Q: The target is a bacterial CHRD domain-containing protein.

Target sequence: MKRSVKTCLFGLGATLALTFAPVPARAASKNFIALLNGGQETPPTTSDALGVGFFTFDTKTNQLCYRISFTSLQGGRPDTAAHIHGPAAPGVSAAILVTIPETGQAKNNCVTPDATTLKTLKKALLKGMTYANIHSANFPGGEIRGQILPMK

Starting minibinder sequence: MSKKERKRKLKELIELIIKFVEDRDEVFDDIDPKVYIKKAMEALDILKEENSDEKDLYKEAREELEKLVDKYLEEN

Modelled complex:
């Protein structure tokens, strides 16, 4: 029986590798919701605007995805900024962890924060100790805010 | 907050929540609508306990979602 190194074909190894696709990253996602209003801002605002945010965090890739929609801001003003802050309990102000650069209703994207940000964000997010907020010219410190709550 | 103002905010809040079920996109399209609606109801229960100023709004919003749940569970 002749044993030759030439009988080991890379084609068979490559074929076997193609049959083992990785598990989709979204299967490991944690889900979150925020309900934004003026009463949750620091200080509370008189704004009648309401917002809803849905968030996912993939614990394997550290990807954070967000989708935020809101009603007309006071006086029909456009939003001027949006952020995720933490760590903070309700009624507490905290530093910016994530900037949401999209304007208006285009707040639908994914980011992978840097390792320094992730140390704070991951723990605070899973504990419900983060919040999302939206600023306007009428409320430069923030018009509406909501705690980002885990969906267990 | 007046009853009229609360009814308006209630309608707007329900419409915002339902928008995610109806307007799902590629990023969020793997989320089961009934899971999303149930989690929105849990969030309203938490906010009701933590936000006394709008407690009745969140209670009423939760009740409205509960009435709609069969519709959105069947459209899943």
């Amino acid at each position: 029986m002749k044993r030759s190194v030439k009988t080991c074909l890379f084609g068979l190894g490559a074929t076997l590798a193609l049959t083992f696709a990785p598990v989709p990253a979204r299967a490991a996602s944690k889900n979150f919701i925020a309900l934004l209003n003026g009463g949750q801002e620091t200080p509370p605002t008189t704004s009648d605007a309401l917002g809803v945010g849905f968030f996912t965090f993939d614990t394997k890739t550290n990807q954070l995805c967000y989708r935020i929609s809101f009603t007309s801001l006071q006086g029909g003003r456009p939003d001027t900024a949006a952020h995720i802050h933490g760590p903070a309990a309700p009624g507490v102000s905290a530093a910016i962890l994530v900037t949401i650069p999209e304007t208006g209703q285009a707040k639908n994207n994914c980011v992978t924060p840097d390792a320094t940000t992730l140390k704070t964000l991951k723990k605070a997010l899973l504990k419900g100790m983060t919040y999302a907020n939206i600023h306007s010219a009428n409320f430069p410190g923030g018009e509406i805010r909501g705690q980002i709550l885990p969906m267990k | 907050m007046s009853k009229k103002e609360r009814k308006r905010k209630l309608k707007e809040l329900i419409e915002l929540i339902i928008k995610f079920v109806e307007d799902r996109d590629e990023v969020f399209d793997d989320i089961d609508p009934k899971v999303y609606i149930k989690k929105a109801m849990e969030a309203l229960d938490i906010l009701k306990e933590e936000n006394s100023d709008e407690k009745d709004l969140y209670k009423e919003a939760r009740e409205e979602l509960e009435k709609l749940v069969d519709k959105y569970l069947e459209e899943n």

A: All structures and changes in binding discussed here are computational predictions, and none is confirmed by measurement.

Q: What does D30G+L47M do to the binder?

A: This variant ranks lower than the starting sequence. The binder's D30, in a loop, forms a salt bridge with target R26, and its L47, in helix 2, rests against target L35. The variant has no reliable pose, so its contacts are unknown. Glycine removes a charge and may loosen the loop, but neither mutation can be singled out. The start remains the parent sequence.

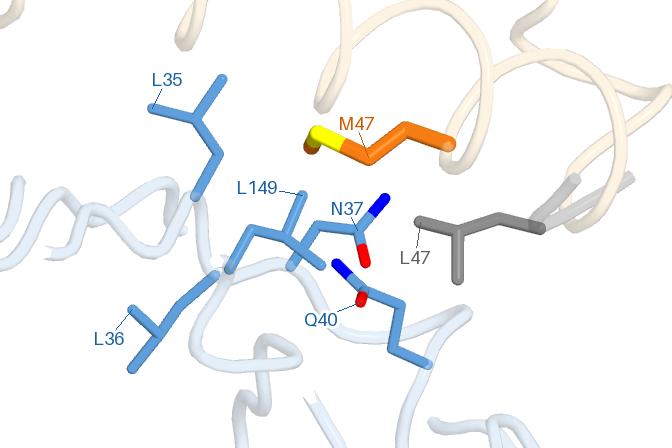
L47M is shown with target L35, L36, N37, Q40 and L149, with the old side chain in gray, the new one in orange and target residues in blue. The close-ups each come from a single predicted structure, whose polar contacts are dashed; the text follows the consensus of the predictions, so the two can differ.

Q: How about Y58T?

A: It is predicted to be deleterious. Y58, in the binder's helix 3, makes a hydrogen bond to target N37. Threonine also has a hydroxyl but is probably too short to reach the same partner, though the variant cannot be placed with enough confidence to check.

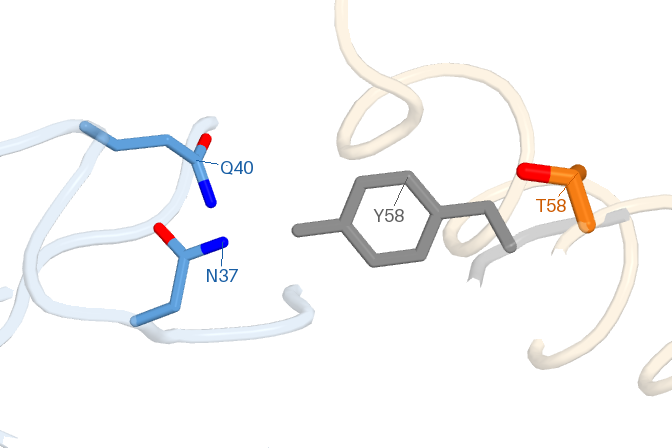
Y58T is overlaid on the parent's pose beside target N37 and Q40.

Q: What happens with K39Y+L47M?

A: It ranks far higher and becomes the parent sequence. Both mutations lie in helix 2. Where K39 touches target M151, tyrosine also reaches target N31. Methionine at 47 keeps the contact with target L35 and adds target Q40, while binder V27 loses touch with target C110. A broad ring and a longer, flexible side chain plausibly cover this surface better, but the gain belongs to the pair.

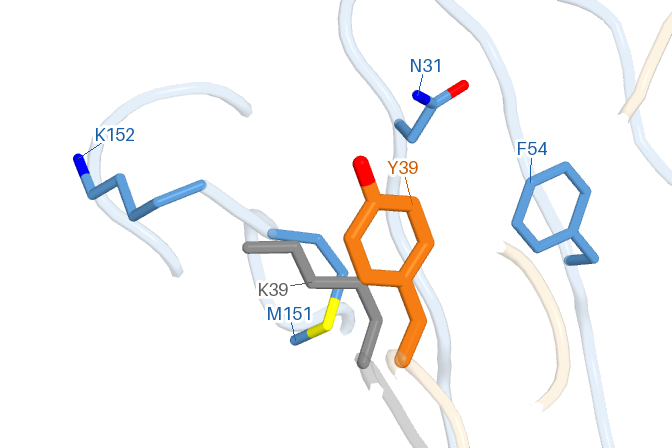
K39Y is shown with target N31, F54, M151 and K152.

Q: And D23S on that background?

A: The variant ranks lower. In the parent sequence, this loop aspartate forms a salt bridge with target R67. Serine makes hydrogen bonds to that arginine but cannot offset its charge, which may account for the drop. Binder I31 also leaves target F54, and new contacts from binder F20 and V27 apparently do not compensate.

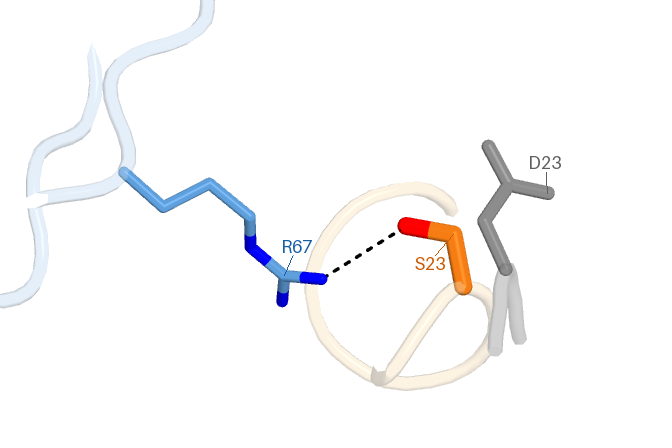
D23S is shown beside target R67.

Q: How does E5D+E42D compare?

A: It is predicted to be neutral, so the parent sequence stays. Binder E5, in helix 1, lies near the like-charged target D48, and binder E42, in helix 2, only grazes target M151. Neither shorter aspartate holds a steady contact, so there seems to be little to gain or lose.

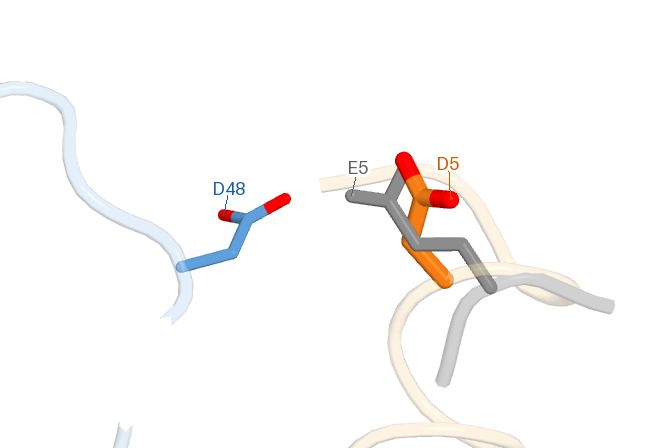
E5D is shown with target D48.

Q: What about E54L?

A: It is predicted to be beneficial and joins K39Y+L47M in the parent sequence. The loop glutamate hardly reaches target N37, whereas leucine settles against it. Elsewhere, binder M47 meets target L149, binder Y58 meets target L35, and binder K9 hydrogen-bonds to the backbone of target D48, although binder L16 leaves target L50. Leucine may fit better because it carries no charge that must be stripped of water.

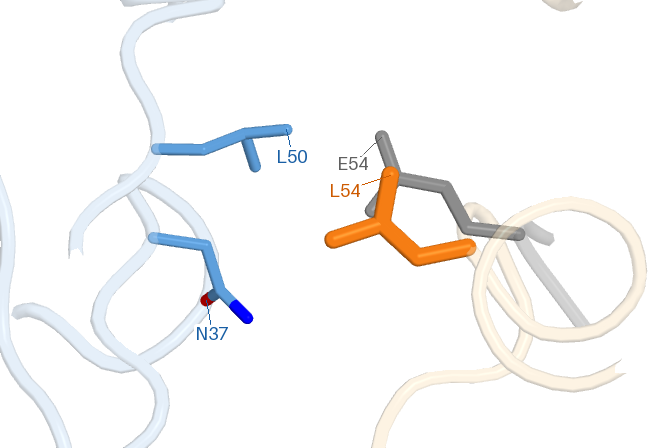
E54L is shown with target N37 and L50.

Q: Where does D23S+E42R land?

A: It ranks far lower. Serine keeps a hydrogen bond to target R67 but gives up the salt bridge. Binder position 42 stays peripheral, trading light contact with target M151 and K152 for light contact with target P150. Binder M47 loses target L149, and binder N51 loses its hydrogen bond to target N37. D23S probably contributes, given its effect on the earlier parent sequence, but the share of E42R is unclear.

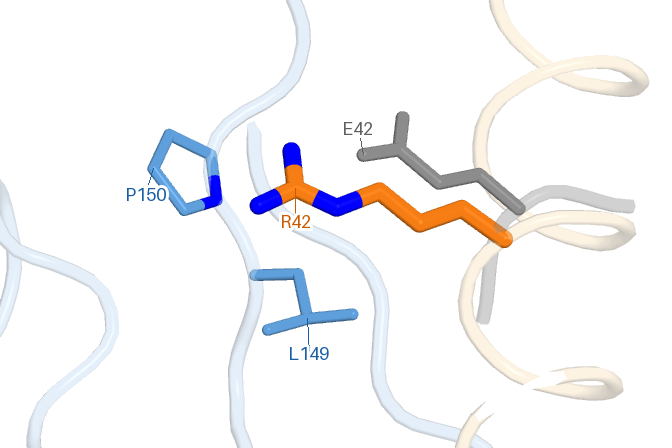
E42R is shown near target L149 and P150, with the old binder overlaid on the new pose.

Q: What is the prediction for L44F?

A: The ranking is about the same, and leucine stays. Either side chain at this helix 2 position leans on target L35. The site appears to accept a larger hydrophobic group, but the ring finds no additional partner.

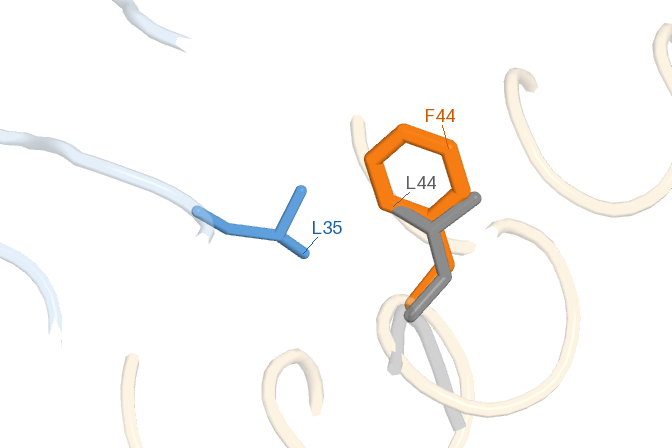
L44F is shown beside target L35.

Q: And F20A?

A: That mutation is predicted to be deleterious. F20, in the binder's helix 1, lies against target F54 and R67. Alanine still touches the phenylalanine and makes a backbone hydrogen bond to the arginine, but probably cannot replace the surface that a ring buries. The salt bridge from binder D23 to target R67 also disappears.

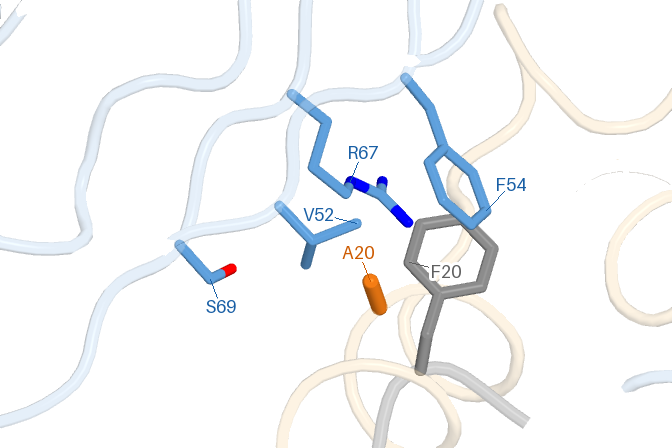
F20A is shown with target V52, F54, R67 and S69.

Q: What comes of V27K+A40G?

A: The pair ranks far lower. Binder V27, in a loop, nestles against target C65 and N108 and makes a backbone hydrogen bond to target R26. Binder A40, in helix 2, just brushes target I33. No dependable pose emerges for the variant. Lysine may put a charge in a snug site, and glycine may weaken the helix, but their effects cannot be separated.

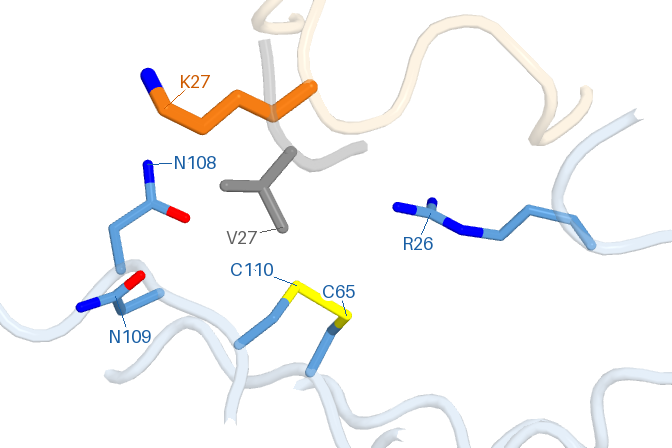
V27K is overlaid on the parent's pose among target R26, C65, N108, N109 and C110.

Q: How does E5K fare?

A: It is predicted to be neutral and is not carried forward. Lysine replaces the like-charge pairing at target D48 with direct contact and a salt bridge. That looks favorable, so the contacts alone do not explain the result. One possibility is that competition from water leaves this ion pair worth little.

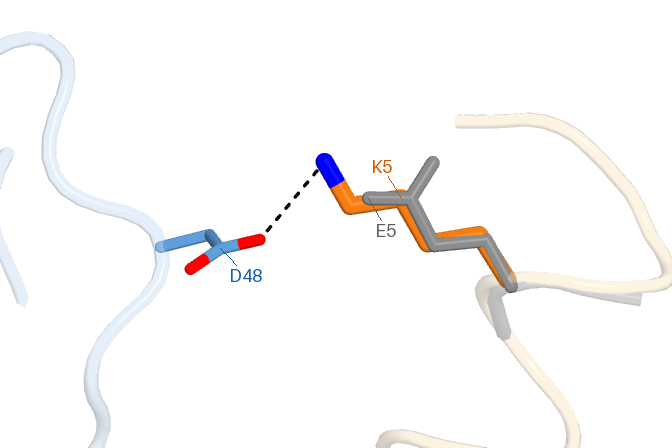
E5K is shown beside target D48.

Q: What does L57F do?

A: It is predicted to be strongly deleterious. L57, in the binder's helix 3, only skims target L50, and phenylalanine has no lasting target contact. However, binder N51 and L54 both lose target N37, and binder M47 loses target L149. The larger ring may disturb the binder's own packing and displace these neighbors.

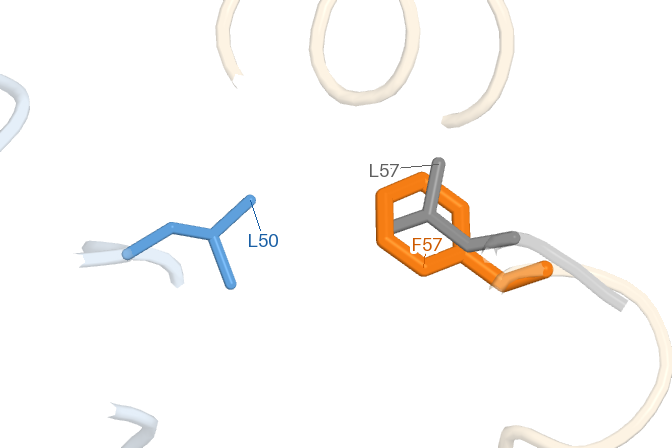
L57F is shown with target L50.

Q: And L16M?

A: It ranks level with the parent sequence, which is kept. Leucine in helix 1 sits on target G51, V52, S69 and F70, and methionine extends that patch to target L50 and T71. The wider reach may be offset by the cost of ordering a flexible side chain, or by the polar links lost from binder D23 to target R67 and from binder Y39 to target N31.

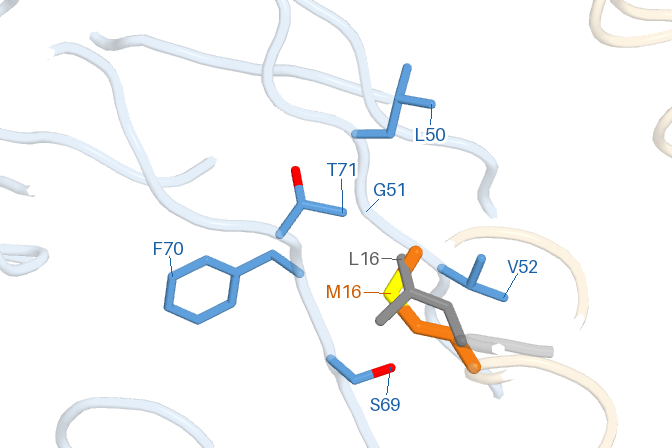
L16M is shown with target L50, G51, V52, S69, F70 and T71.

Q: What happens with F20D+V27S?

A: This variant ranks far lower, and its pose shifts. Aspartate at 20 gains a salt bridge with target R67 and a hydrogen bond to target S69, but loses target F54. Serine at 27 gives up valine's contacts for a faint touch on target R67 and N108. Binder L16 also leaves target V52. New polar bonds seem a poor exchange for hydrophobic packing here, though neither mutation is isolated.

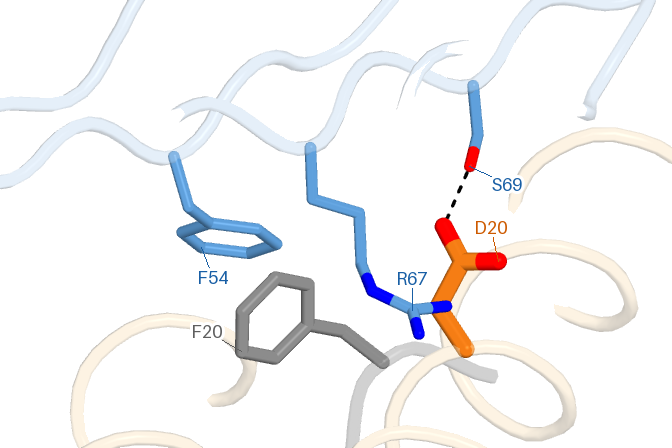
F20D is shown with target F54, R67 and S69.

Q: How about Y39N?

A: The prediction is strongly deleterious. The binder's tyrosine spans target N31, I33 and M151 and hydrogen-bonds to N31, while asparagine retains only M151. Since this mutation comes alone, it supports an important role for Y39, probably because the ring supplies both nonpolar surface and the reach for a hydrogen bond.

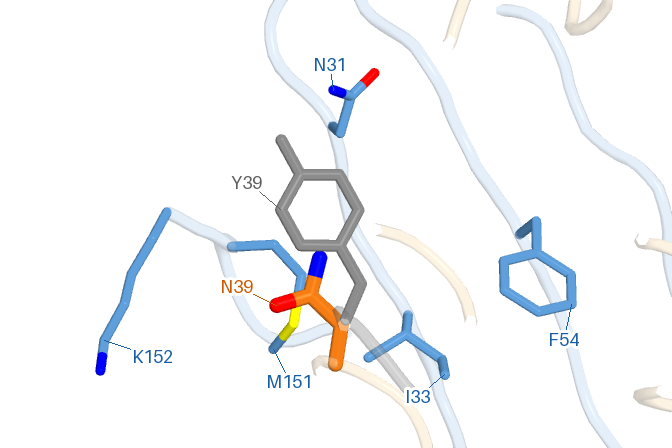
Y39N is shown with target N31, I33, F54, M151 and K152.

Q: Where does V27E rank?

A: Far lower than the parent sequence. Valine fits against target C65 and N108, whereas the glutamate variant has no trustworthy pose. Together with the paired variants carrying lysine or serine here, this suggests that the site prefers a compact, nonpolar side chain, even with the positive target R26 nearby.

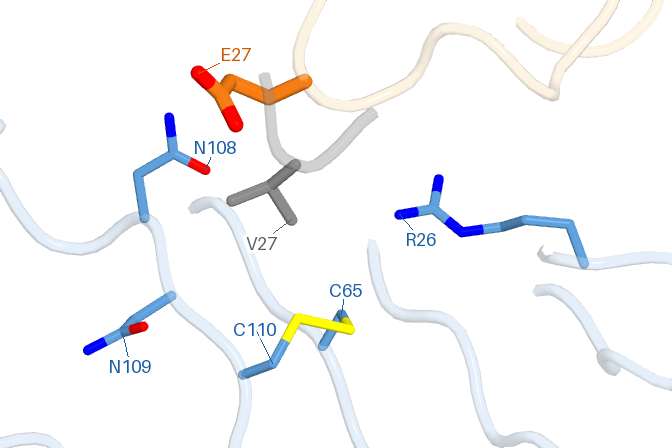
V27E is overlaid on the parent's pose among target R26, C65, N108, N109 and C110.

Q: What is the effect of I17S?

A: It is predicted to be highly deleterious. I17, in the binder's helix 1, makes a hydrophobic contact with target V52. The variant's placement is too uncertain to describe. A small polar serine could remove that contact and might also weaken the binder's own fold.

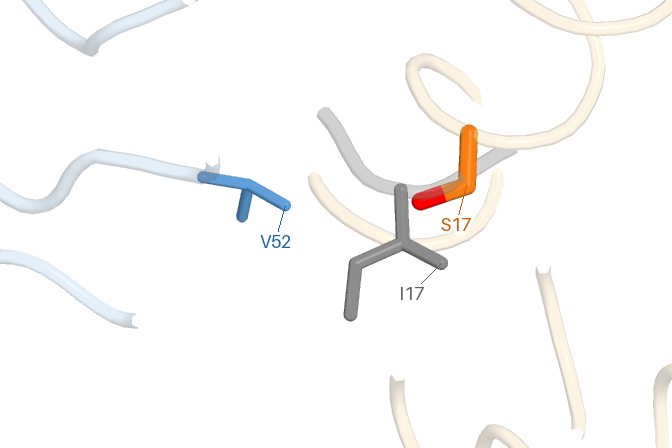
I17S is overlaid on the parent's pose beside target V52.

Q: And D30P?

A: It ranks far lower. In this parent sequence, the loop aspartate only lightly touches target A25 and R26, and proline rests against R26, so the local contacts do not explain the drop. Proline restricts the backbone and may reshape the loop. That would fit the losses farther away, including binder K9 on target L50 and binder I17 on target V52.

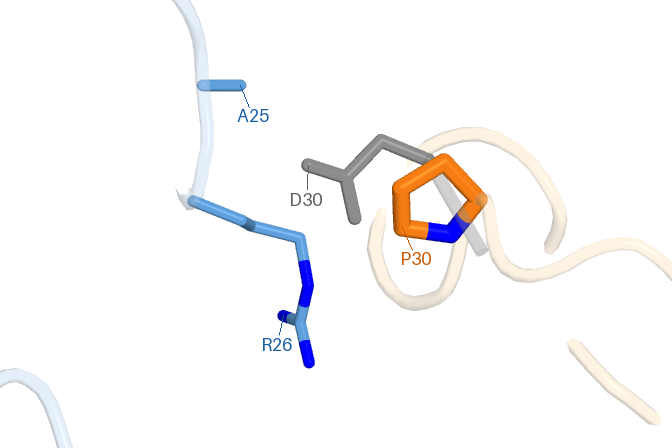
D30P is shown with target A25 and R26.

Q: Which sequence is best overall?

A: The one carrying K39Y+L47M+E54L. It ranks far higher than the start, and its interface is predicted with confidence.

Final sequence: MSKKERKRKLKELIELIIKFVEDRDEVFDDIDPKVYIKYAMEALDIMKEENSDLKDLYKEAREELEKLVDKYLEEN

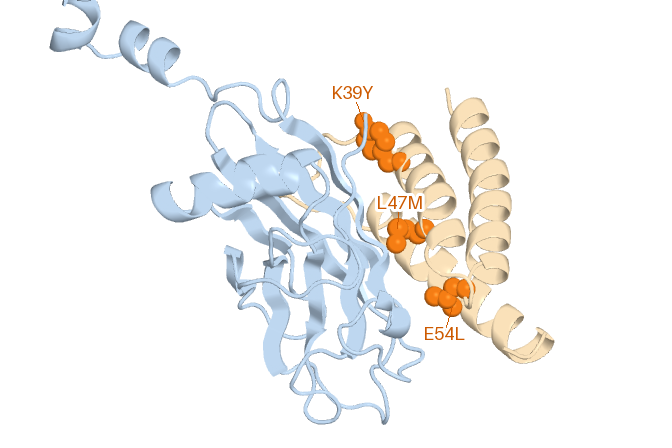
The whole final complex is shown with the target in pale blue, the binder in pale orange and the side chains that differ from the start as orange spheres.

Q: What does this target want from a binder?

A: The predictions favor broad hydrophobic and aromatic contact, supported by polar bonds. Binder L16, I17 and F20 cover the region around target V52, F54 and S69. Binder V27 supplies a compact nonpolar group at target C65, while binder F28, I31 and Y36 also meet target F54, although no variant tests those three.

On the neighboring surface, the favored combination is tyrosine at binder position 39 against target N31, I33 and M151, methionine at 47 against target L35, Q40 and L149, and leucine at 54 with tyrosine at 58 against target N37. Aspartate is favored over serine at binder position 23, facing target R67, though some neutral variants lose that salt bridge.

The predictions argue against small or polar replacements for binder I17, F20, V27, Y39 and Y58, against proline at 30, and against phenylalanine at 57. Methionine at binder position 16, phenylalanine at 44 and either charge at 5 are tolerated without gain, so an added contact is not in itself a sign of stronger predicted binding.